# Molecular recognition of a cupin barrel by a helical minibinder

The target is a Cupin 2 conserved barrel domain-containing protein from Alcaligenaceae, and the binder is a 74-residue miniprotein.

Target sequence: MTRHLARILAGTLCAAAAAAQAQSPADIALLGPELAAQQGRVVLHEDATHHIRTIRATLPPNQDLQPHGPDQGYFIVTVISGTLELGFGTEFDATRLQTLPPGSVFTHPVSQKHFARTGDEPVVLQITSIQPD

Starting binder sequence: SEEEELSKEAFEELLKDVERYKKEGKLKEAIKAISDFIFDFVDALSATKKYWKKLKRAYDMYDELKEELEKQEQ

Predicted starting complex, target first:
């Protein structure tokens, strides 16, 4: 009786551990709460075969950010937190800024420059880039 | 690549500017210079390991100066 119960319990623990590993789907990148605590620039996903990269990046608060933009590629940007004011053009112009609260999405195609203003809180952006090649 | 050379030149200039601003007690100006560098280079397409190291150092400098500025404003 006692010897059989000990074998049953040991087998059950091994089966439970195997079942826990089998619950993880293949080829799914799951990124959890530790990303919410990270600051700076974090690479979430990168696919060199398709030239796709997703990052999260923090912009410092209380800044007027001068126009810039890539010469190549296409970008999809989501405001995760903070208040971003965004404008397009080659010269910073506060009258052209549009307020983008969290959840806002914008894109910018090749050769279009953008400028920005950050509010009193840091602005966290999620940026997916697609580079032709 | 051209982007990597531009980022190297911009980062070396940033280091000189930040050091000068710190000596002059102009922490807000140093933070602004770092913020512009981050904005210029955070989404660059040529994301090499050396390029990312410069960007990470910029974030580290920002964190240090932000903390120093907060202590001064207590």
């Amino acid at each position: 009786m006692t010897r059989h119960l000990a074998r049953i319990l040991a087998g059950t623990l091994c089966a439970a551990a195997a079942a826990a590993q089998a619950q993880s789907p293949a080829d799914i990148a799951l990124l959890g709460p530790e990303l919410a605590a990270q600051q700076g620039r974090v690479v979430l996903h990168e696919d060199a075969t398709h030239h796709i990269r997703t990052i999260r990046a923090t912009l410092p608060p209380n800044q007027d950010l001068q126009p810039h933009g890539p010469d190549q590629g296409y970008f999809i940007v989501t405001v995760i937190s903070g208040t971003l004011e965004l404008g397009f053009g080659t010269e910073f112009d506060a009258t052209r800024l549009q307020t983008l609260p969290p959840g806002s999405v914008f894109t910018h195609p090749v050769s279009q420059k953008h400028f920005a203003r950050t509010g009193d809180e840091p602005v966290v952006l999620q940026i997916t880039s697609i580079q032709p090649d | 690549s051209e982007e990597e050379e531009l980022s190297k030149e911009a980062f070396e200039e940033l280091l000189k500017d930040v050091e000068r601003y710190k000596k002059e007690g102009k922490l807000k100006e140093a933070i602004k210079a770092i913020s512009d560098f981050i904005f210029d280079f955070v989404d660059a397409l040529s994301a090499t390991k050396k390029y990312w190291k410069k960007l990470k150092r910029a974030y580290d400098m920002y964190d240090e100066l932000k903390e120093e500025l907060e202590k001064q404003e207590q």

The site spans several strands of the target and their adjoining loops. Helix 2 of the binder sets F39 in a pocket lined by target L59, L65, H68, H114, F115 and A116. The binder loop that follows reaches target R53, F75, I127 and Q131, while helix 3 lies along target G40, R41, T58 and P60.

All structures and effects on binding described here are computed, and none has been tested by experiment. Each mutant of the binder is compared with its parent, the best-ranked design up to that point.

## Helix 2 and the pocket at target H68

The mutant I38G/F39Y/Y62L ranks far worse than the starting design. It cannot be placed reliably on the target, so only the old contacts offer clues. In the binder, I38 grazes target T58, L59 and P60, F39 occupies the pocket, and Y62 rests on target P60. Glycine may loosen helix 2, and the tyrosine hydroxyl may be costly to bury, but the effects cannot be separated.

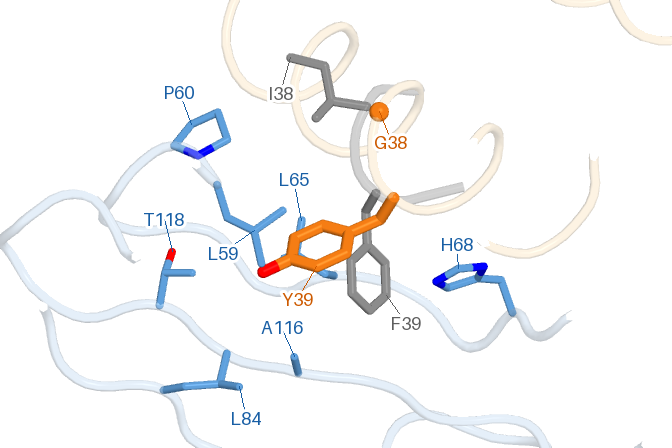
F39Y and I38G laid onto the parent's pose near target L59, P60, L65 and H68, with old side chains in gray, new ones in orange and target residues in blue. Throughout, dashed lines are the polar contacts of just the one model drawn; the description keeps to bonds found in a majority of the models.

I38Y/A44K is strongly disfavored by the calculation, and no dependable complex emerges. Tyrosine may be too bulky for the place of I38 beside the target strand. A44, in the binder loop, hydrogen-bonds through its backbone to target R53, so lysine would bring a positive charge close to an arginine. Either could explain the result.

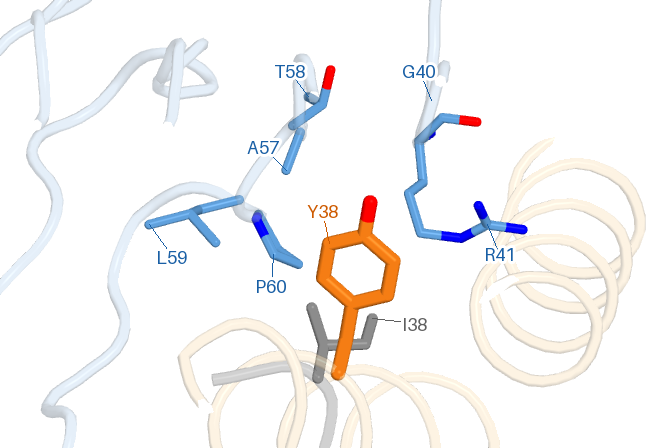
I38Y beside target A57, T58, L59 and P60.

With F39M/A44R/L55E, computed binding drops sharply, and the binder's position is again uncertain. Methionine replaces a rigid ring in the pocket with a flexible chain, and arginine adds positive charge near target R53. Glutamate removes the hydrophobic surface that binder L55 lays against target R41. No single cause can be assigned.

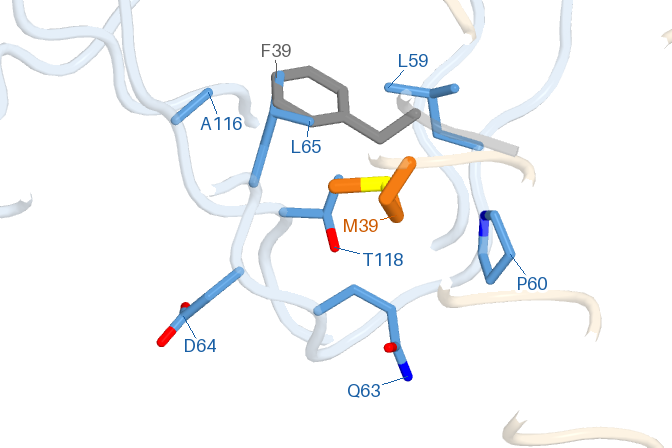
F39M among target L59, Q63, L65 and A116.

F39W/K50E is predicted to be beneficial and becomes the parent. Binder W39 keeps the pocket contacts of phenylalanine and adds a hydrogen bond to the backbone of target Q66, which the indole NH can donate and a phenyl ring cannot. Target H68 now bonds to the backbone of binder W39 and the side chain of binder D40, instead of the D40 backbone. Binder position 50, on helix 3, makes no lasting target contact with either residue, so tryptophan is the likelier contributor, although it is not tested alone.

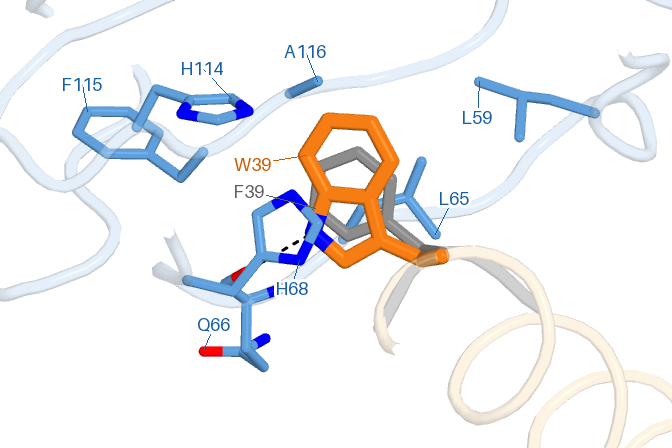
F39W with target L59, L65, Q66, H68 and H114.

## The connecting loop and its flanking helices

D43E is predicted to be roughly neutral, and the parent keeps aspartate. In the binder loop, D43 touches target F75 and I127. The longer glutamate stays against F75, leaves I127 and hydrogen-bonds to target H108. Meanwhile binder D40 loses its bond to target H68, and binder V42 no longer leans on target R41. The gains and losses appear to cancel.

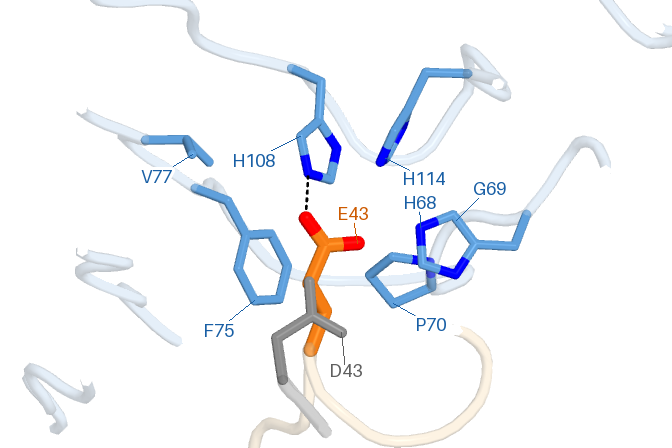
D43E near target H68, P70, F75 and H108.

The calculation strongly disfavors W39Y/A47M/Y59L and finds no trustworthy pose for it. The mutant gives up the indole that bonds to target Q66, along with the helix 3 tyrosine that touches target G40 and R41 and bonds to the backbone of target T58. Disturbing both helices at once is a plausible cause. Binder A47 only brushes target R53, and the effect of methionine there is unknown.

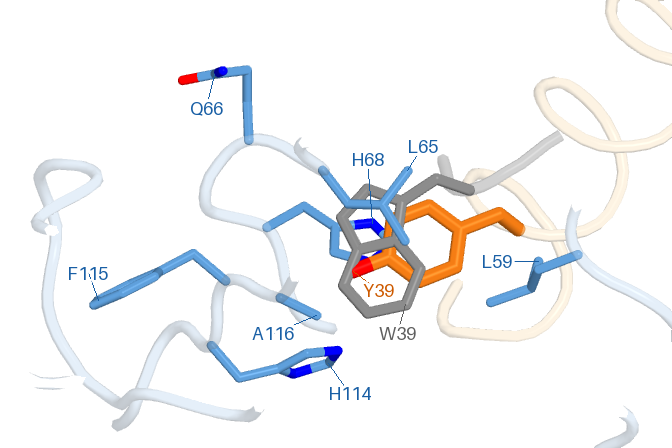
W39Y in the pocket formed by target L59, L65, Q66, H68 and H114.

K54R ranks better and is carried forward. Neither lysine nor arginine at this helix 3 position holds a steady contact with the target. Elsewhere, binder D40 loses its hydrogen bond to target H68, and binder D43 its contact with target I127. The contacts do not explain the improvement.

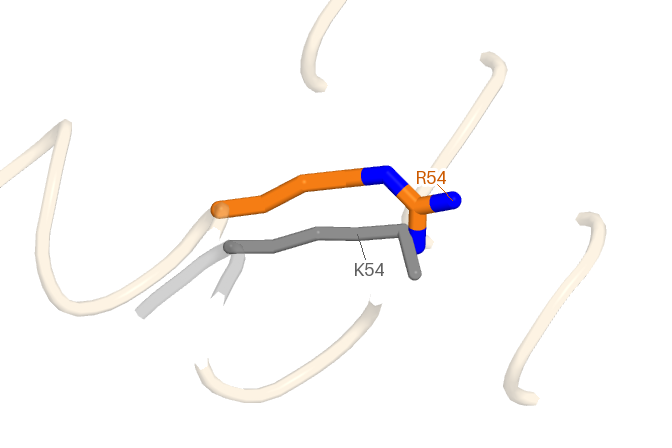
K54R on the binder, with no target residue close enough to be drawn.

Computed binding goes down with L45P. In the parent's loop, L45 lies against target Q72, F75 and Q131 and makes a backbone hydrogen bond to target R53. Proline retains only the Q131 contact, probably because its ring has less reach and restricts the backbone. Binder D40 and D43 regain their contacts with target H68 and I127, evidently without making up the difference.

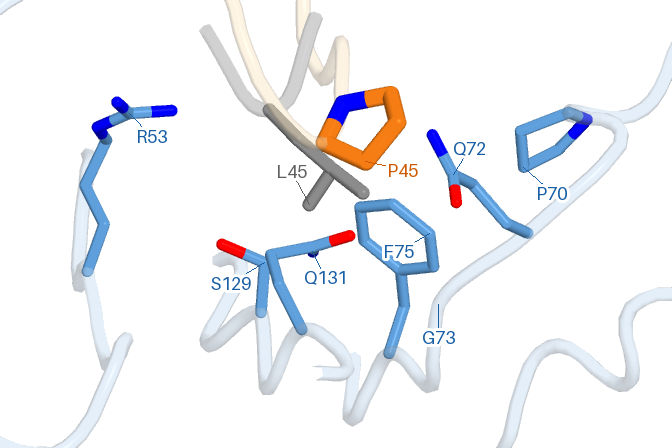
L45P beside target R53, Q72, F75 and Q131.

W39F/D43Q ranks far below the parent. Phenylalanine touches the same pocket residues as tryptophan but loses the hydrogen bond to target Q66, whose backbone now bonds to binder D36. Glutamine gains contact with target I127 and a bond to target H108, while its backbone bond to target R53 disappears. Binder L45 also picks up target S129. Since the similar substitution D43E is about neutral, suspicion falls mainly on the loss of tryptophan, though removing the charge at position 43 may matter too.

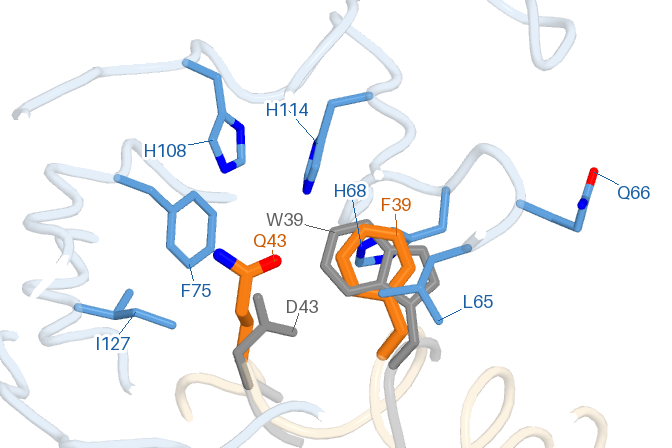
W39F and D43Q with target Q66, H68, F75, H108 and I127.

W39V/A44Y/Y62G is predicted to be highly deleterious, and its bound arrangement is unresolved. Valine is probably too small to fill the pocket, and glycine removes the ring that covers target P60. Tyrosine may also crowd the binder loop where A44 bonds to target R53. Any of these could contribute.

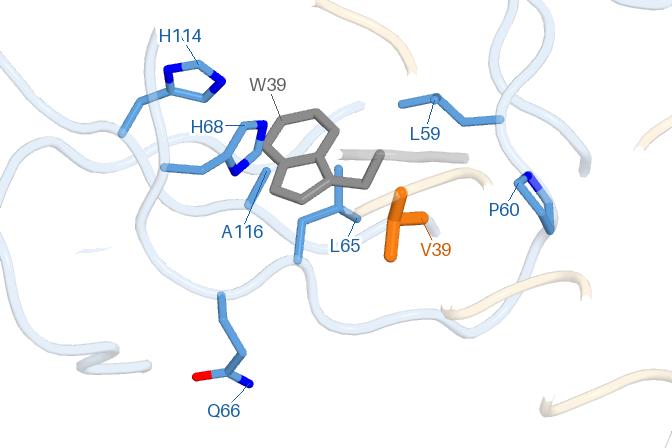
W39V among target L59, L65, H68, H114 and A116.

## Along the target strand from A57 to P60

S35T/V42M/Y59H is favored by the calculation, and all three substitutions pass into the parent. On helix 2, T35 keeps the contacts of serine with target P60 and Q63. Binder M42 gives up valine's interactions with target R41, stays on target A57 and extends to target L125 and I127, a hydrophobic patch suited to a long, flexible side chain. Binder H59 preserves the hydrogen bond to the backbone of target T58 and lies against target V42, A57 and T58 instead of G40.

Nearby, binder I31 meets target P60, and binder D43 gains contact with target P70 and a hydrogen bond to target H108. Binder W52 and L55 leave target R41, and binder A44 loses its bond to target R53. Better hydrophobic packing is a reasonable explanation, but the credit belongs to the set.

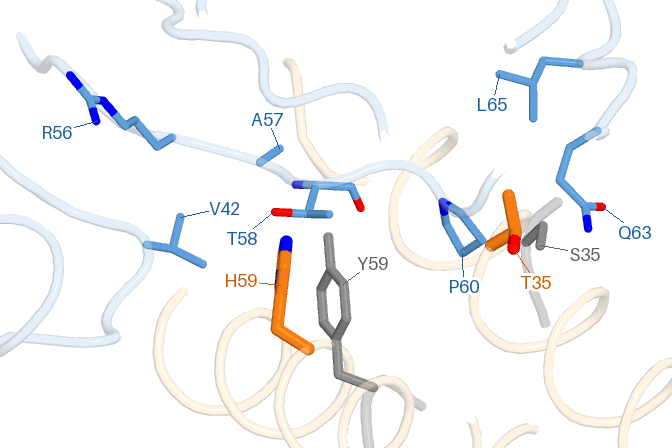
Y59H and S35T beside target V42, A57, T58, P60 and Q63.

For I31V/L55E/Y62S, computed binding falls steeply, and no reliable placement is found. Binder I31 and Y62 both rest on target P60, and both become smaller. Binder L55 touches target V42, a nonpolar neighbor that offers nothing to a carboxylate. Together the substitutions probably erode the hydrophobic face of the two helices.

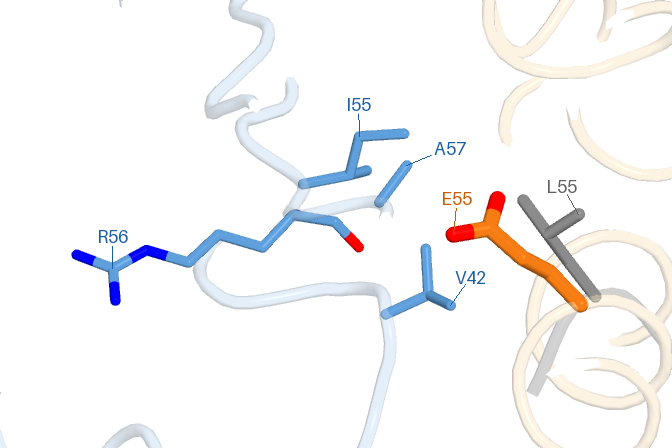
L55E laid onto the parent's pose near target V42, I55, R56 and A57.

T35V ranks far worse than the parent. Valine has nearly the shape of threonine and still touches target P60 and Q63, but other contacts shift. Binder I31 loses target P60, binder W39 loses target F115, and binder M42 trades target I127 for L59. Serine and threonine are both accommodated here, which suggests that a hydroxyl helps seat the helix near the polar target Q63, although the models show no hydrogen bond from it to the target.

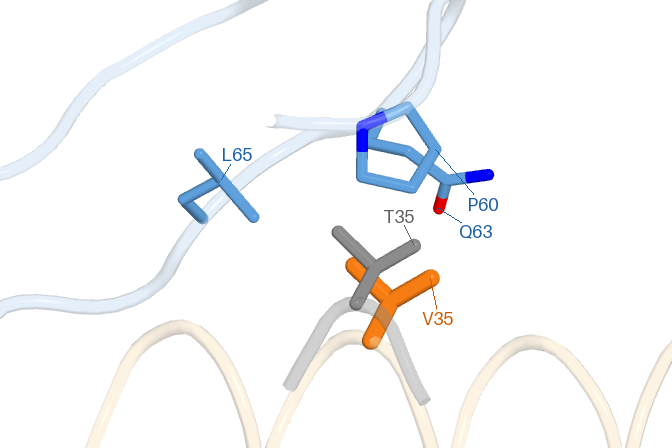
T35V next to target P60, Q63 and L65.

## The faces toward target V42, A57 and I127

M42S/K56Y is heavily disfavored by the calculation, leaving no well-defined complex. Serine is short and polar, a poor substitute for methionine against target A57, L125 and I127. That loss may dominate, but the mutant also puts a bulky ring where binder K56 meets target G40.

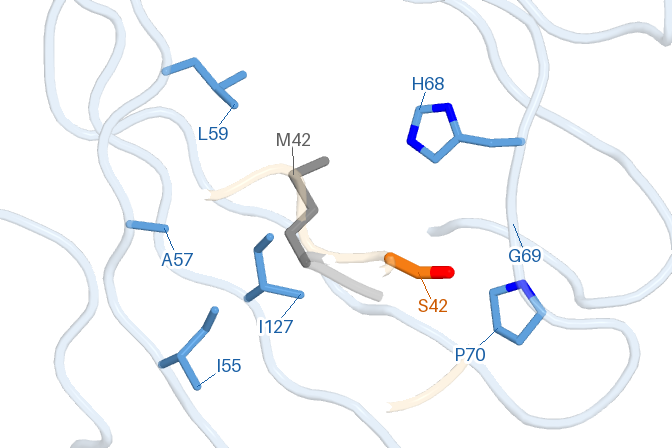
M42S near target I55, A57, L59 and I127.

D36T/S46H/L55F leaves computed binding essentially unchanged and is not carried forward. Binder position 36 loses a marginal contact with target L65, and H46 keeps serine's hydrogen bond to target Q131. Binder F55 reaches beyond target V42 to target I55 and A57. Binder K56 replaces binder H59 against target V42, and the backbone of binder A47 bonds to target R53, but binder K32 loses its bond to the backbone of target D64. The added packing seems to be offset.

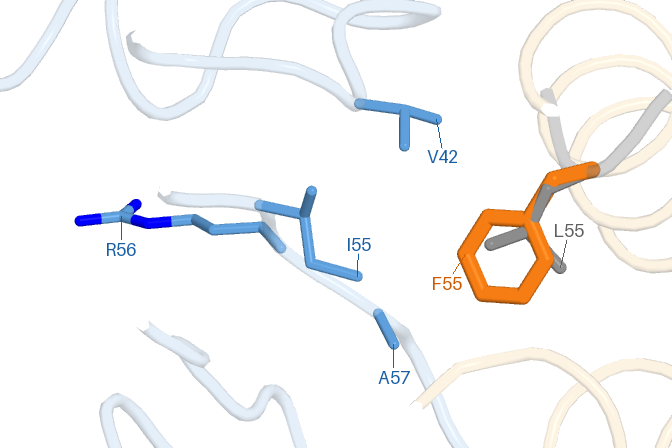
L55F facing target V42, I55, R56 and A57.

A large drop in computed binding accompanies D40G/M42V/A47E. Valine keeps target I127 but no longer reaches target A57 or L125. Glycine, like the aspartate it replaces, hardly meets target H68, though it may destabilize the end of helix 2. Binder E47 settles against target R53, while binder D43 loses its bond to target H108 and binder H59 leaves target V42. Shortening position 42 is a likely cost, but it is not isolated here.

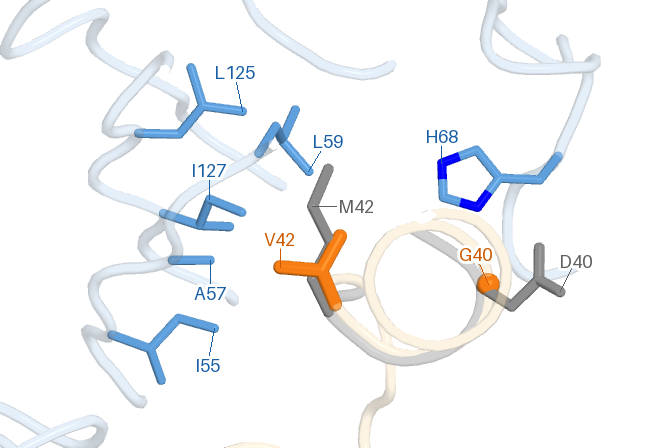
M42V and D40G with target A57, H68, L125 and I127.

I38K is predicted to be strongly deleterious, and the binder has no dependable position on the target. The parent's I38 only skims target A57, T58 and L59, so lost contact alone is an unlikely explanation. Lysine may instead bury a charge or disturb the binder's own packing. A need for a compact hydrophobic residue would also fit the mutants containing I38G and I38Y.

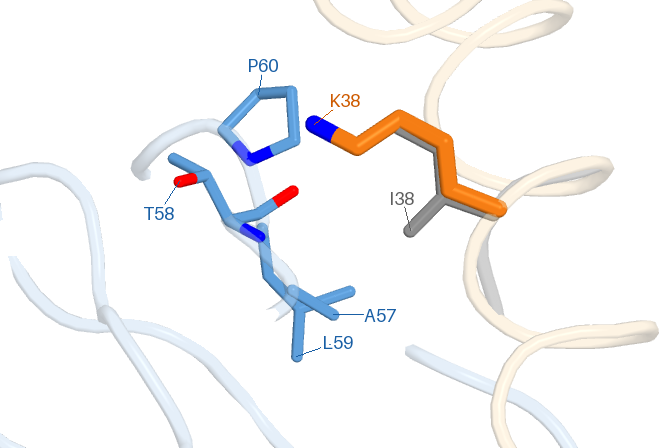
I38K laid onto the parent's pose beside target A57, T58, L59 and P60.

## The interface as a whole

The best-ranked design carries S35T/F39W/V42M/K50E/K54R/Y59H. It ranks far better than the starting design, and its interface is predicted with confidence.

Final binder sequence: SEEEELSKEAFEELLKDVERYKKEGKLKEAIKAITDFIWDFMDALSATKEYWKRLKRAHDMYDELKEELEKQEQ

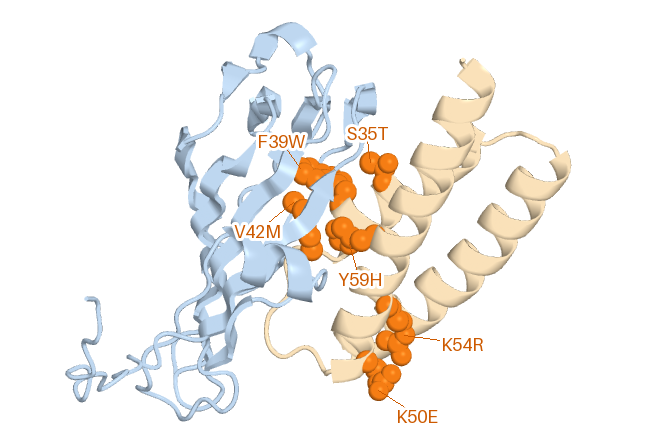
The whole final complex, with the target in pale blue, the binder in pale orange and the side chains that differ from the start as orange spheres.

On helix 2, the predictions favor tryptophan at position 39, filling the pocket and bonding to the backbone of target Q66. They also favor a small hydroxyl-bearing residue at 35 and isoleucine at 38. In the binder loop, the preferred pattern is a long hydrophobic side chain at 42, reaching target A57, L125 and I127, an acidic residue at 43 near target H108, and leucine at 45 against target F75. On helix 3, the best-ranked design presents the hydrophobic W52 and L55 to target V42, bonds H59 to the backbone of target T58 and rests Y62 on target P60. Arginine is favored at binder position 54 for reasons the contacts do not reveal.

Single substitutions in the binder argue against valine at 35, lysine at 38 and proline at 45. With less certainty, the combined mutants argue against glycine in the helices, smaller residues at 39, 42 or 62, bulky or positive residues at 44, and a negative charge at 55.